# Shaping a nanobody against a dehydratase subunit

The target is the small subunit of 3-isopropylmalate dehydratase from Mycobacteriales.

Target sequence: MQKVTSHRGTAIALTQSNIDTDQIIPARHCLTTKRSGFAPHLFSRWRLDPNFALNDPNRSEATVLVGGANFGTGSSREHAVWALQDWGFAVVIAPSFGDIFYTNCGRAGLLPIRLAPDSHAQLVDDVLNDPQLQIQVDLLEYSVEWSGRREPLLIDADLRRRFIEGLDDIDLTLAYDQVIADFEKKHARIPMTRK

Starting nanobody, numbered sequentially along its chain: EVQLQESGGGLVQAGGSLRLSCAASGRGVRSLVIGWFRQAPGKEREFVAEIQMSDGSTYYADSVKGRFTISRDNAKNTVYLQMNSLKPEDTAVYYCAARRAFRRSYDYWGQGTQVTVSS

The predicted pose of the binder on its target:
């Protein structure tokens, strides 16, 4: 199977800073063990407003979410990432991310990329002005392109490698979490208590 | 939710051609990689080909390269598998499947369509 290293799509912009994981998906919807079926719960409180951006029929095919600074802050549940994916997003572009949300994006295969603040502001303006604006994201070229602009794509090297190599996210995520947890338990407890 | 419906299966003589279709519906079809798998009786499911809906890039299993062509029509959210120079070994149930662009696991599956290649 091919390694996906680029994506092209239209976007929805959510410009508020500090959108937290409870705003993305309320905690009461995180009690199921199912991996899918979270799209109805995505931003469910904000979607009650018919003018909320996800309710815009002109953006119903969007696959890129342009978020504000510190996107995905707060208590971090993988369900927030899963809800975004189930809605149809492949990429989230923001100036910055909550640390655990950013890690969970890598595990689930939702591409989290940063733009410098000035580039991000221009992208938000252009998205708001054109629902059909095509955005090209390219991990090999380290670029985000729209309206003839080409801006640097910012992403941590380890995370970029994970996306380029196409690591399977559900089974690998569970195995990887167990290995990290076992390492952390062994490292943190044994040496400190014996010395 | 993403749904996939295959069509175009049937009986064909060896050396013949057949075209399969997969109609996709649901949210964010443009973020999908859509592909074909096949399963012969008593065998494991086998990857055949896939296409990235966002840019049209394709990938093929070695066993079908040069004989099969995958394509898309984004206006119809439909993927096609053109199968040429068919062999009896191509006899299988063919499944359309889809994954989000950066996932490796195929999460969405069609019901399958039978392809039978007679000698």
């Amino acid at each position: 199977m091919q390694k996906v290293t680029s994506h092209r799509g239209t976007a929805i912009a959510l410009t508020q800073s500090n959108i937290d994981t409870d705003q993305i998906i309320p905690a009461r919807h995180c009690l199921t063990t199912k991996r899918s079926g979270f799209a109805p719960h995505l931003f469910s409180r904000w979607r009650l407003d018919p003018n909320f951006a996800l309710n815009d029929p002109n953006r119903s095919e969007a696959t890129v979410l342009v978020g504000g600074a510190n996107f995905g802050t707060g208590s971090s549940r993988e369900h927030a990432v899963w809800a975004l994916q189930d809605w149809g997003f492949a990429v989230v572009i923001a100036p910055s991310f909550g640390d655990i949300f950013y890690t969970n994006c890598g595990r689930a295969g939702l591409l989290p990329i940063r733009l410098a603040p000035d580039s991000h502001a221009q992208l938000v303006d252009d998205v708001l002005n054109d629902p059909q604006l095509q955005i090209q994201v390219d991990l090999l070229e380290y670029s985000v392109e729209w309206s003839g602009r080409r801006e640097p794509l910012l992403i941590d090297a380890d995370l970029r490698r994970r996306f380029i190599e196409g690591l399977d996210d559900i089974d690998l995520t569970l195995a990887y979490d167990q290995v990290i947890a076992d390492f952390e338990k062994k490292h943190a407890r044994i040496p400190m208590t014996r010395k | 939710e993403v749904q996939l419906q295959e069509s175009g299966g049937g009986l064909v003589q060896a050396g013949g051609s057949l075209r399969l279709s997969c109609a996709a519906s649901g949210r964010g079809v443009r973020s999908l990689v859509i592909g074909w798998f096949r399963q012969a009786p008593g065998k494991e499911r086998e990857f055949v080909a896939e296409i990235q809906m966002s840019d049209g890039s394709t990938y093929y299993a070695d066993s079908v390269k040069g004989r099969f062509t995958i394509s898309r029509d984004n206006a119809k959210n439909t993927v096609y598998l053109q199968m040429n120079s068919l062999k009896p070994e191509d006899t299988a149930v063919y499944y359309c499947a889809a994954r989000r662009a950066f996932r490796r696991s195929y999460d969405y599956w069609g019901q399958g369509t039978q392809v039978t290649v007679s000698s």

All structures and binding outcomes here are computed, and none has been measured in an experiment.

## CDR3 and its neighboring loops

Trial 1 changes the binder's alanine 101 to valine. This CDR3 alanine only grazes the target's Val4, His7 and Ala90. What is the binding verdict?

Prediction: Favorable, with stronger binding expected. Val101 brushes the same residues, so the contacts do not explain the gain, though a larger nonpolar group may suit this largely hydrophobic patch. The variant becomes the running best, the basis for further mutation.

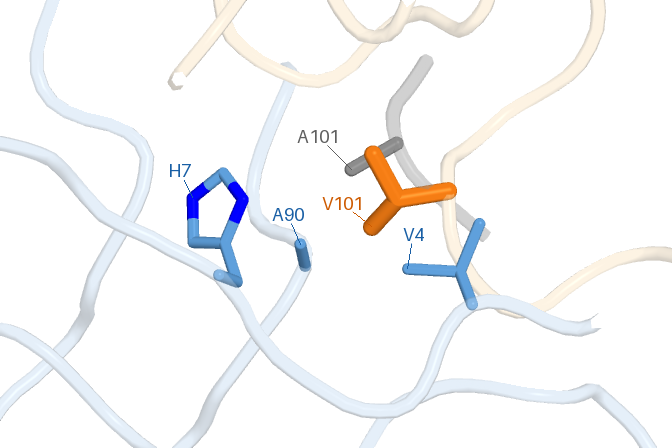
Alanine 101 to valine, with the old side chain gray, the new one orange and the target's Val4, His7 and Ala90 blue. Each close-up shows one of several predicted models, with close polar atoms joined by dashes; the text counts only contacts that most of the models share.

Trial 2 combines glutamine 52 to methionine, serine 54 to threonine and arginine 104 to valine. Gln52 rests on target Val4 and Ser54 on target Arg8, while Arg104 meets target Gly166. Gln52 and Arg104 also hydrogen-bond to the target backbone, at Ser6 and Glu165 respectively. Does this variant outperform the running best?

Prediction: No, it underperforms by far. The nanobody docks differently, with Met52 on target Gln2, Thr54 on target His7 and Thr63, and Val104 on target Val4 and Ile164. Losing the original hydrogen bonds may have freed it to move.

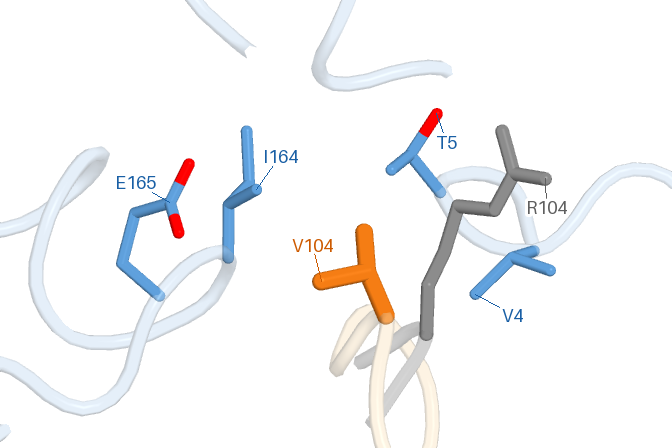
Arginine 104 to valine near target Val4, Thr5, Ile164 and Glu165, with the old binder laid onto the new pose.

Trial 3 changes serine 31 to asparagine, glutamate 50 to threonine and arginine 103 to leucine. Ser31 touches target Thr63 and bonds to the Gly88 backbone. Glu50 lies against target Met1 and Gln2, bonding to the latter's backbone, and Arg103 sits near target Arg35. Does complementarity improve?

Prediction: No, modeled binding worsens sharply. No reliable docking emerges. Disrupted backbone hydrogen bonds are a plausible cause, but no single mutation can be blamed.

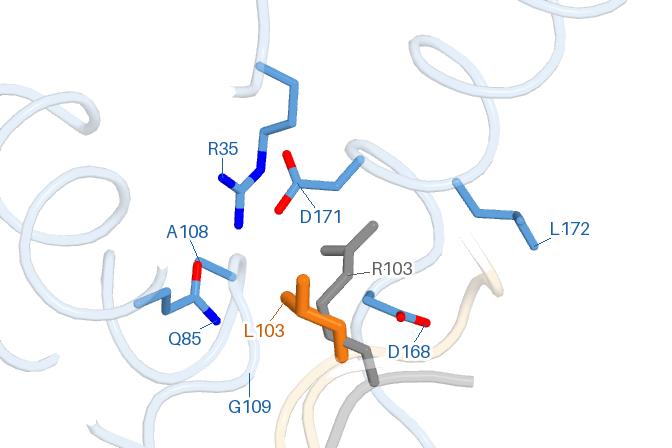
Arginine 103 to leucine, laid onto the earlier pose near target Arg35, Gln85, Ala108 and Gly109.

Trial 4 changes serine 57 to threonine in CDR2, where the serine lightly touches target Gln2. Is this a worse binder than the running best?

Prediction: No, it is expected to bind about the same. Thr57 stays just as peripheral, and Arg104 loses its bond to target Glu165 at no evident cost. Serine stays.

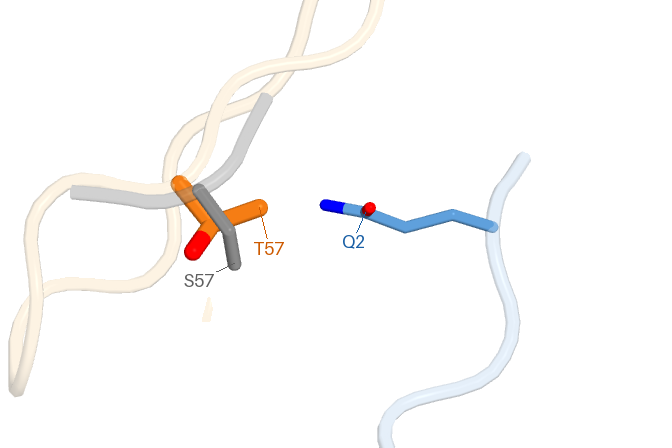
Serine 57 to threonine beside target Gln2.

## Around the target's Leu111 and Asp168

Trial 5 makes three mutations: aspartate 55 to glutamine, arginine 100 to glutamine and phenylalanine 102 to asparagine. Asp55 skims target Ser6, and Arg100 bonds to the backbone of target Gln85. Phe102 nestles among the target's Val4, His7, Ala90, Gly109, Leu111 and Phe163. Would this variant outcompete the running best?

Prediction: No, it would plausibly lose by a wide margin. Its placement becomes uncertain. A polar amide seems a poor replacement for a ring in greasy surroundings, although the other mutations may contribute.

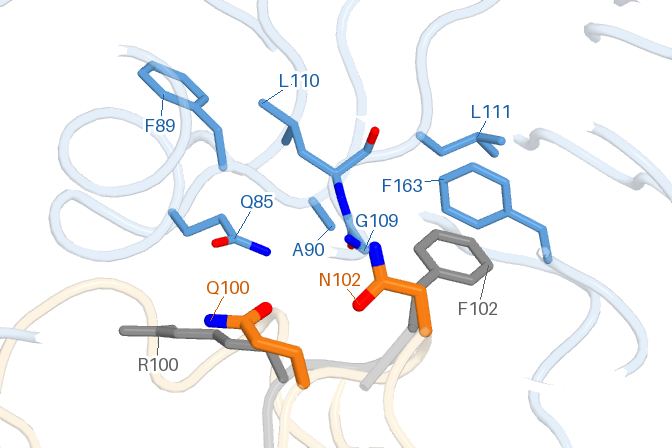
Phenylalanine 102 to asparagine and arginine 100 to glutamine, laid onto the earlier pose near target Gln85, Ala90, Leu111 and Phe163.

Trial 6 changes only phenylalanine 102 to leucine, in that same target pocket. What is the verdict on binding?

Prediction: Unfavorable, with far weaker binding expected. The variant finds no dependable pose. Leucine is hydrophobic too, which suggests that the pocket needs the ring's size or flat shape as well.

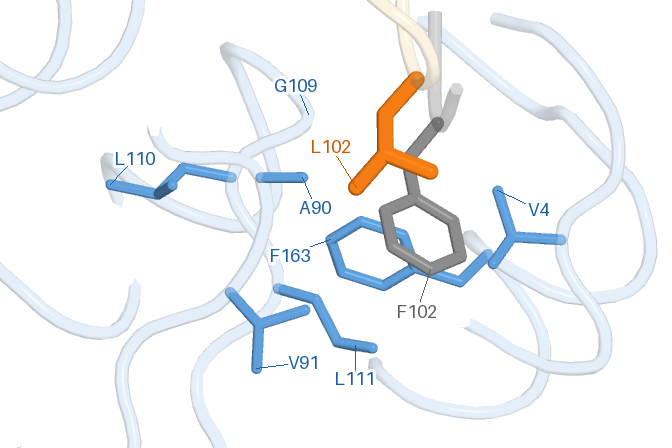
Phenylalanine 102 to leucine among target Val4, Ala90, Leu111 and Phe163.

Trial 7 combines glycine 28 to lysine, aspartate 55 to phenylalanine and serine 105 to proline. The old residues make only glancing contact: Gly28 with target Trp87 and Gly88, Asp55 with target Ser6, and Ser105 with target Asp168. Does this variant outperform the running best?

Prediction: No, it falls far short. There is no trustworthy complex to explain why. Removing a glycine or adding a proline can reshape a loop, and Phe55 adds bulk, but these effects cannot be separated here.

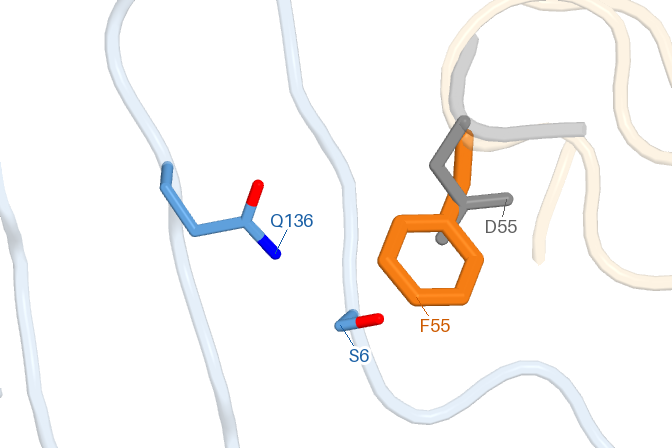
Aspartate 55 to phenylalanine, laid onto the earlier pose near target Ser6 and Gln136.

Trial 8 changes serine 105 to glycine, removing the side chain that brushes target Asp168. Does the fit improve?

Prediction: No, computed binding is essentially unchanged. Gly105 makes no lasting contact with the target, so the serine probably contributes little. The mutation is not kept.

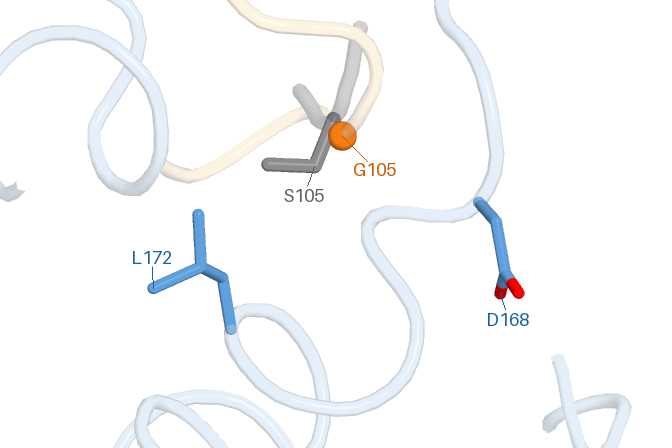
Serine 105 to glycine near target Asp168 and Leu172.

## CDR1 and the target's N-terminus

Trial 9 changes glycine 28 to arginine, arginine 99 to lysine and serine 105 to leucine. Gly28 skirts target Trp87 and Gly88, and Ser105 skirts target Asp168, whereas Arg99 hydrogen-bonds to the backbone of target Gln2. Is this a worse binder?

Prediction: Yes, it is modeled to bind far worse. Arg28 gains bonds to the target backbone at Ser60, Ala62 and Trp87, but neither Lys99 nor Leu105 holds a contact. The pose shifts, and Glu50, Gln52 and Arg104 lose interactions with target Met1, Val4 and Glu165 respectively. The new contacts apparently cannot repay those losses.

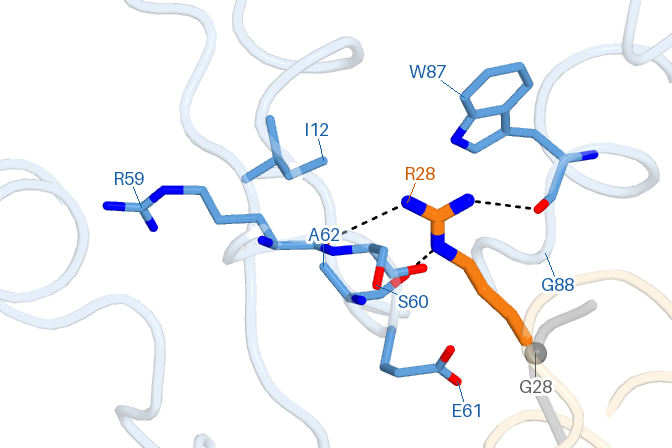
Glycine 28 to arginine beside target Ser60, Glu61, Ala62, Trp87 and Gly88.

Trial 10 changes tyrosine 59 to isoleucine. This CDR2 ring lies against target Met1 and Gln2. Would the variant outcompete the running best?

Prediction: No, it would plausibly lose. Ile59 reaches only Gln2, and the binder's Phe47 also loses Met1. Glu50 gains a hydrogen bond to Gln2, but enclosing the methionine seems to matter more.

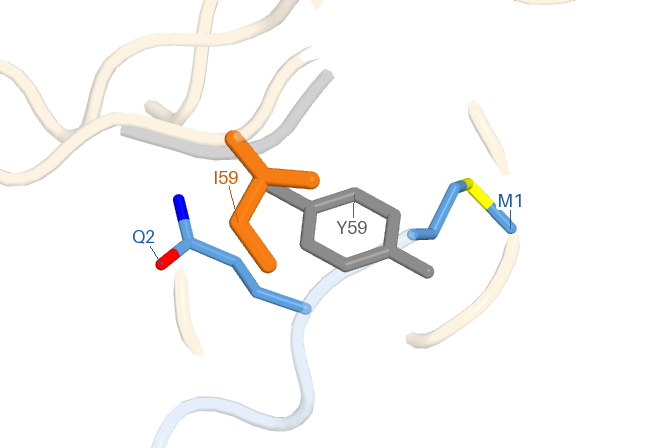
Tyrosine 59 to isoleucine beside target Met1 and Gln2.

## The middle of CDR3

Trial 11 changes phenylalanine 102 to threonine, replacing the ring that sits against target Val4, Leu111 and Phe163. What is the binding verdict?

Prediction: Unfavorable, with much weaker binding computed. No convincing pose forms, probably because a short, partly polar side chain leaves the pocket unfilled.

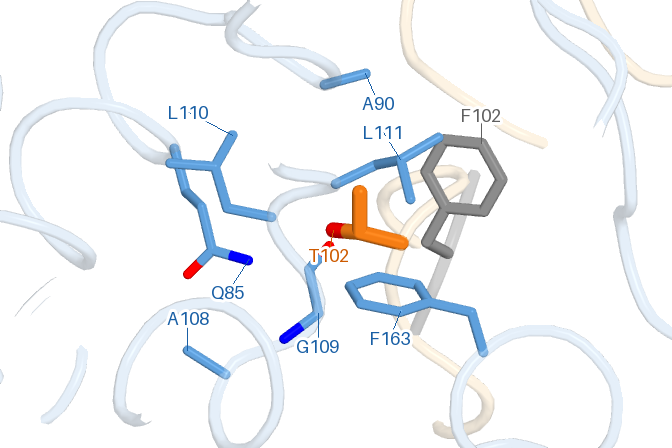
Phenylalanine 102 to threonine, laid onto the earlier pose near target Ala90, Gly109, Leu111 and Phe163.

Trial 12 changes arginine 103 to valine. The binder's arginine lies close to target Arg35. Does this variant outperform the running best?

Prediction: Yes, it outperforms, and Val103 joins Val101 in the running best. It lightly touches target Ala108, Gly109 and Leu167. Arg100 now leans on target Gln85 and forms a salt bridge with target Asp86, while Gln52 slips off target Val4. Relief of repulsion between positive charges is a likely reason. Leucine removes that charge too, but in trial 3 its companion mutations may mask any benefit.

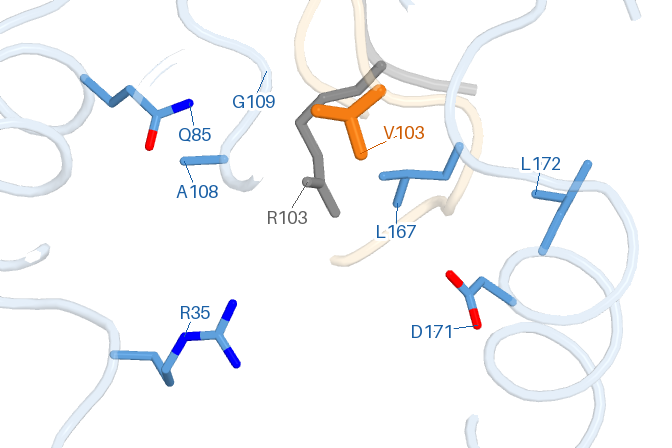
Arginine 103 to valine near target Arg35, Ala108, Gly109 and Leu167.

## CDR1 along the target's Glu61 loop

Trial 13 combines arginine 27 to lysine, serine 31 to aspartate and phenylalanine 102 to asparagine. Arg27 rests on target Trp87, Ser31 engages target Thr63 and Gly88, and Phe102 meets target Val4, His7, Leu111 and Phe163. Does complementarity improve?

Prediction: No, expected binding drops steeply. The binder cannot be placed with confidence. Losing Phe102 could be enough, given the single mutations there, so this says little about positions 27 and 31.

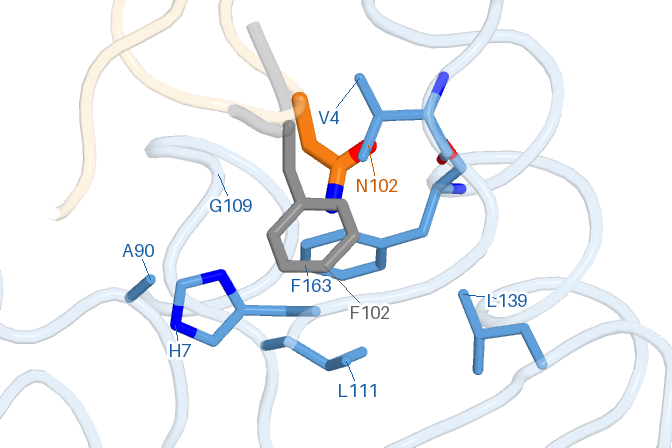
Phenylalanine 102 to asparagine, laid onto the earlier pose among target Val4, His7, Leu111 and Phe163.

Trial 14 changes arginine 30 to histidine, where the arginine lies along target Glu61. Is this a worse binder than the running best?

Prediction: Yes, it is expected to bind worse. His30 still touches Glu61 and bonds to the target backbone there and at Ala62. Elsewhere, Glu50 loses its packing against target Met1 and Gln2, and Gln52 its bond to target Ser6. Those losses, and less positive charge near Glu61, may outweigh the gains.

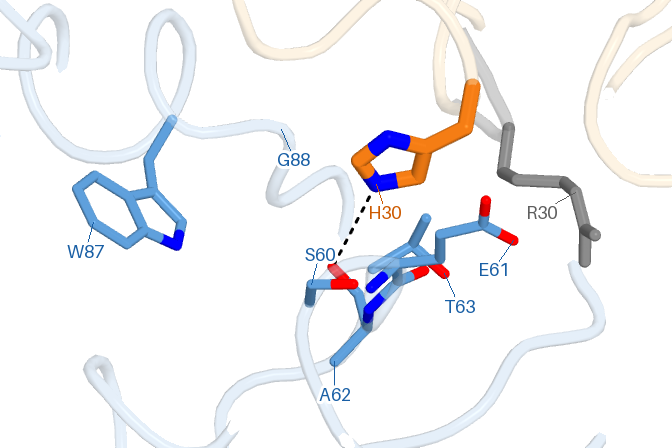
Arginine 30 to histidine beside target Glu61, Ala62 and Thr63.

## The flanks of CDR3

Trial 15 changes threonine 58 to isoleucine, arginine 104 to asparagine and serine 105 to proline. Thr58 grazes target Gln2 and Ser105 grazes target Leu167, while Arg104 touches target Gly166 and bonds to the Glu165 backbone. Would this variant outcompete the running best?

Prediction: Yes, plausibly it would, and all three mutations carry forward. Asn104 hydrogen-bonds along the target backbone from Glu165 to Leu167, and Pro105 settles against target Asp168, Asp169 and Leu172. Ile58 still only grazes Gln2. A closer CDR3 fit is the likely gain, though no mutation is isolated. The same proline appears in trial 7, so its company seems to matter.

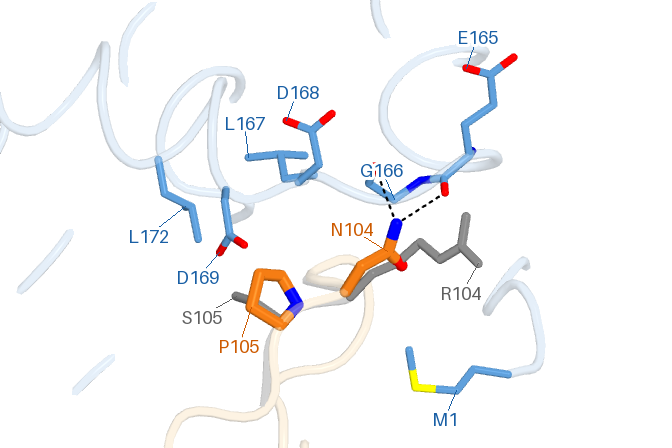
Arginine 104 to asparagine and serine 105 to proline along target Glu165 to Asp169 and Leu172.

Trial 16 changes arginine 100 to lysine. The arginine now rests on target Gln85, near the positive target Arg35. What is the binding verdict?

Prediction: Indifferent, with no real change in modeled binding. Lys100 keeps the charge and only skims both residues, suggesting that the arginine's packing adds little. Arg100 stays.

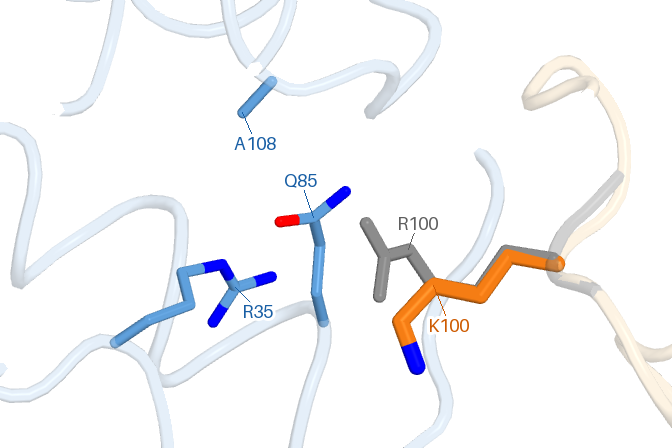
Arginine 100 to lysine near target Arg35, Gln85 and Ala108.

## The whole interface

The best design overall comes from trial 15. It carries Ile58, Val101, Val103, Asn104 and Pro105, and is predicted to bind far better than the start, with a confidently modeled interface.

Final sequence: EVQLQESGGGLVQAGGSLRLSCAASGRGVRSLVIGWFRQAPGKEREFVAEIQMSDGSIYYADSVKGRFTISRDNAKNTVYLQMNSLKPEDTAVYYCAARRVFVNPYDYWGQGTQVTVSS

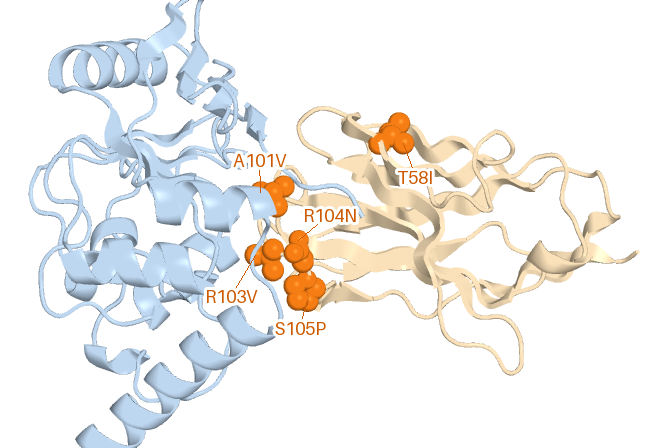
The final complex, with the target pale blue, the binder pale orange and side chains that differ from the start as orange spheres.

Above all, the predictions favor phenylalanine at binder position 102, against target Val4, Leu111 and Phe163. They prefer nonpolar valines on either side and, as a set with Ile58, a short hydrogen-bonding Asn104 and a rigid Pro105 along the target's Glu165 to Leu172 stretch.

They also favor an aromatic Tyr59 on target Met1 and a positive Arg30 by target Glu61. The polar Ser31, Glu50, Gln52 and Arg99, which bond to the target backbone, look worth keeping, although each is changed only in combination. The predictions argue against smaller side chains at 102, a positive charge at 103 beside target Arg35, and new CDR1 contacts that come at the cost of the grip on the target's N-terminus.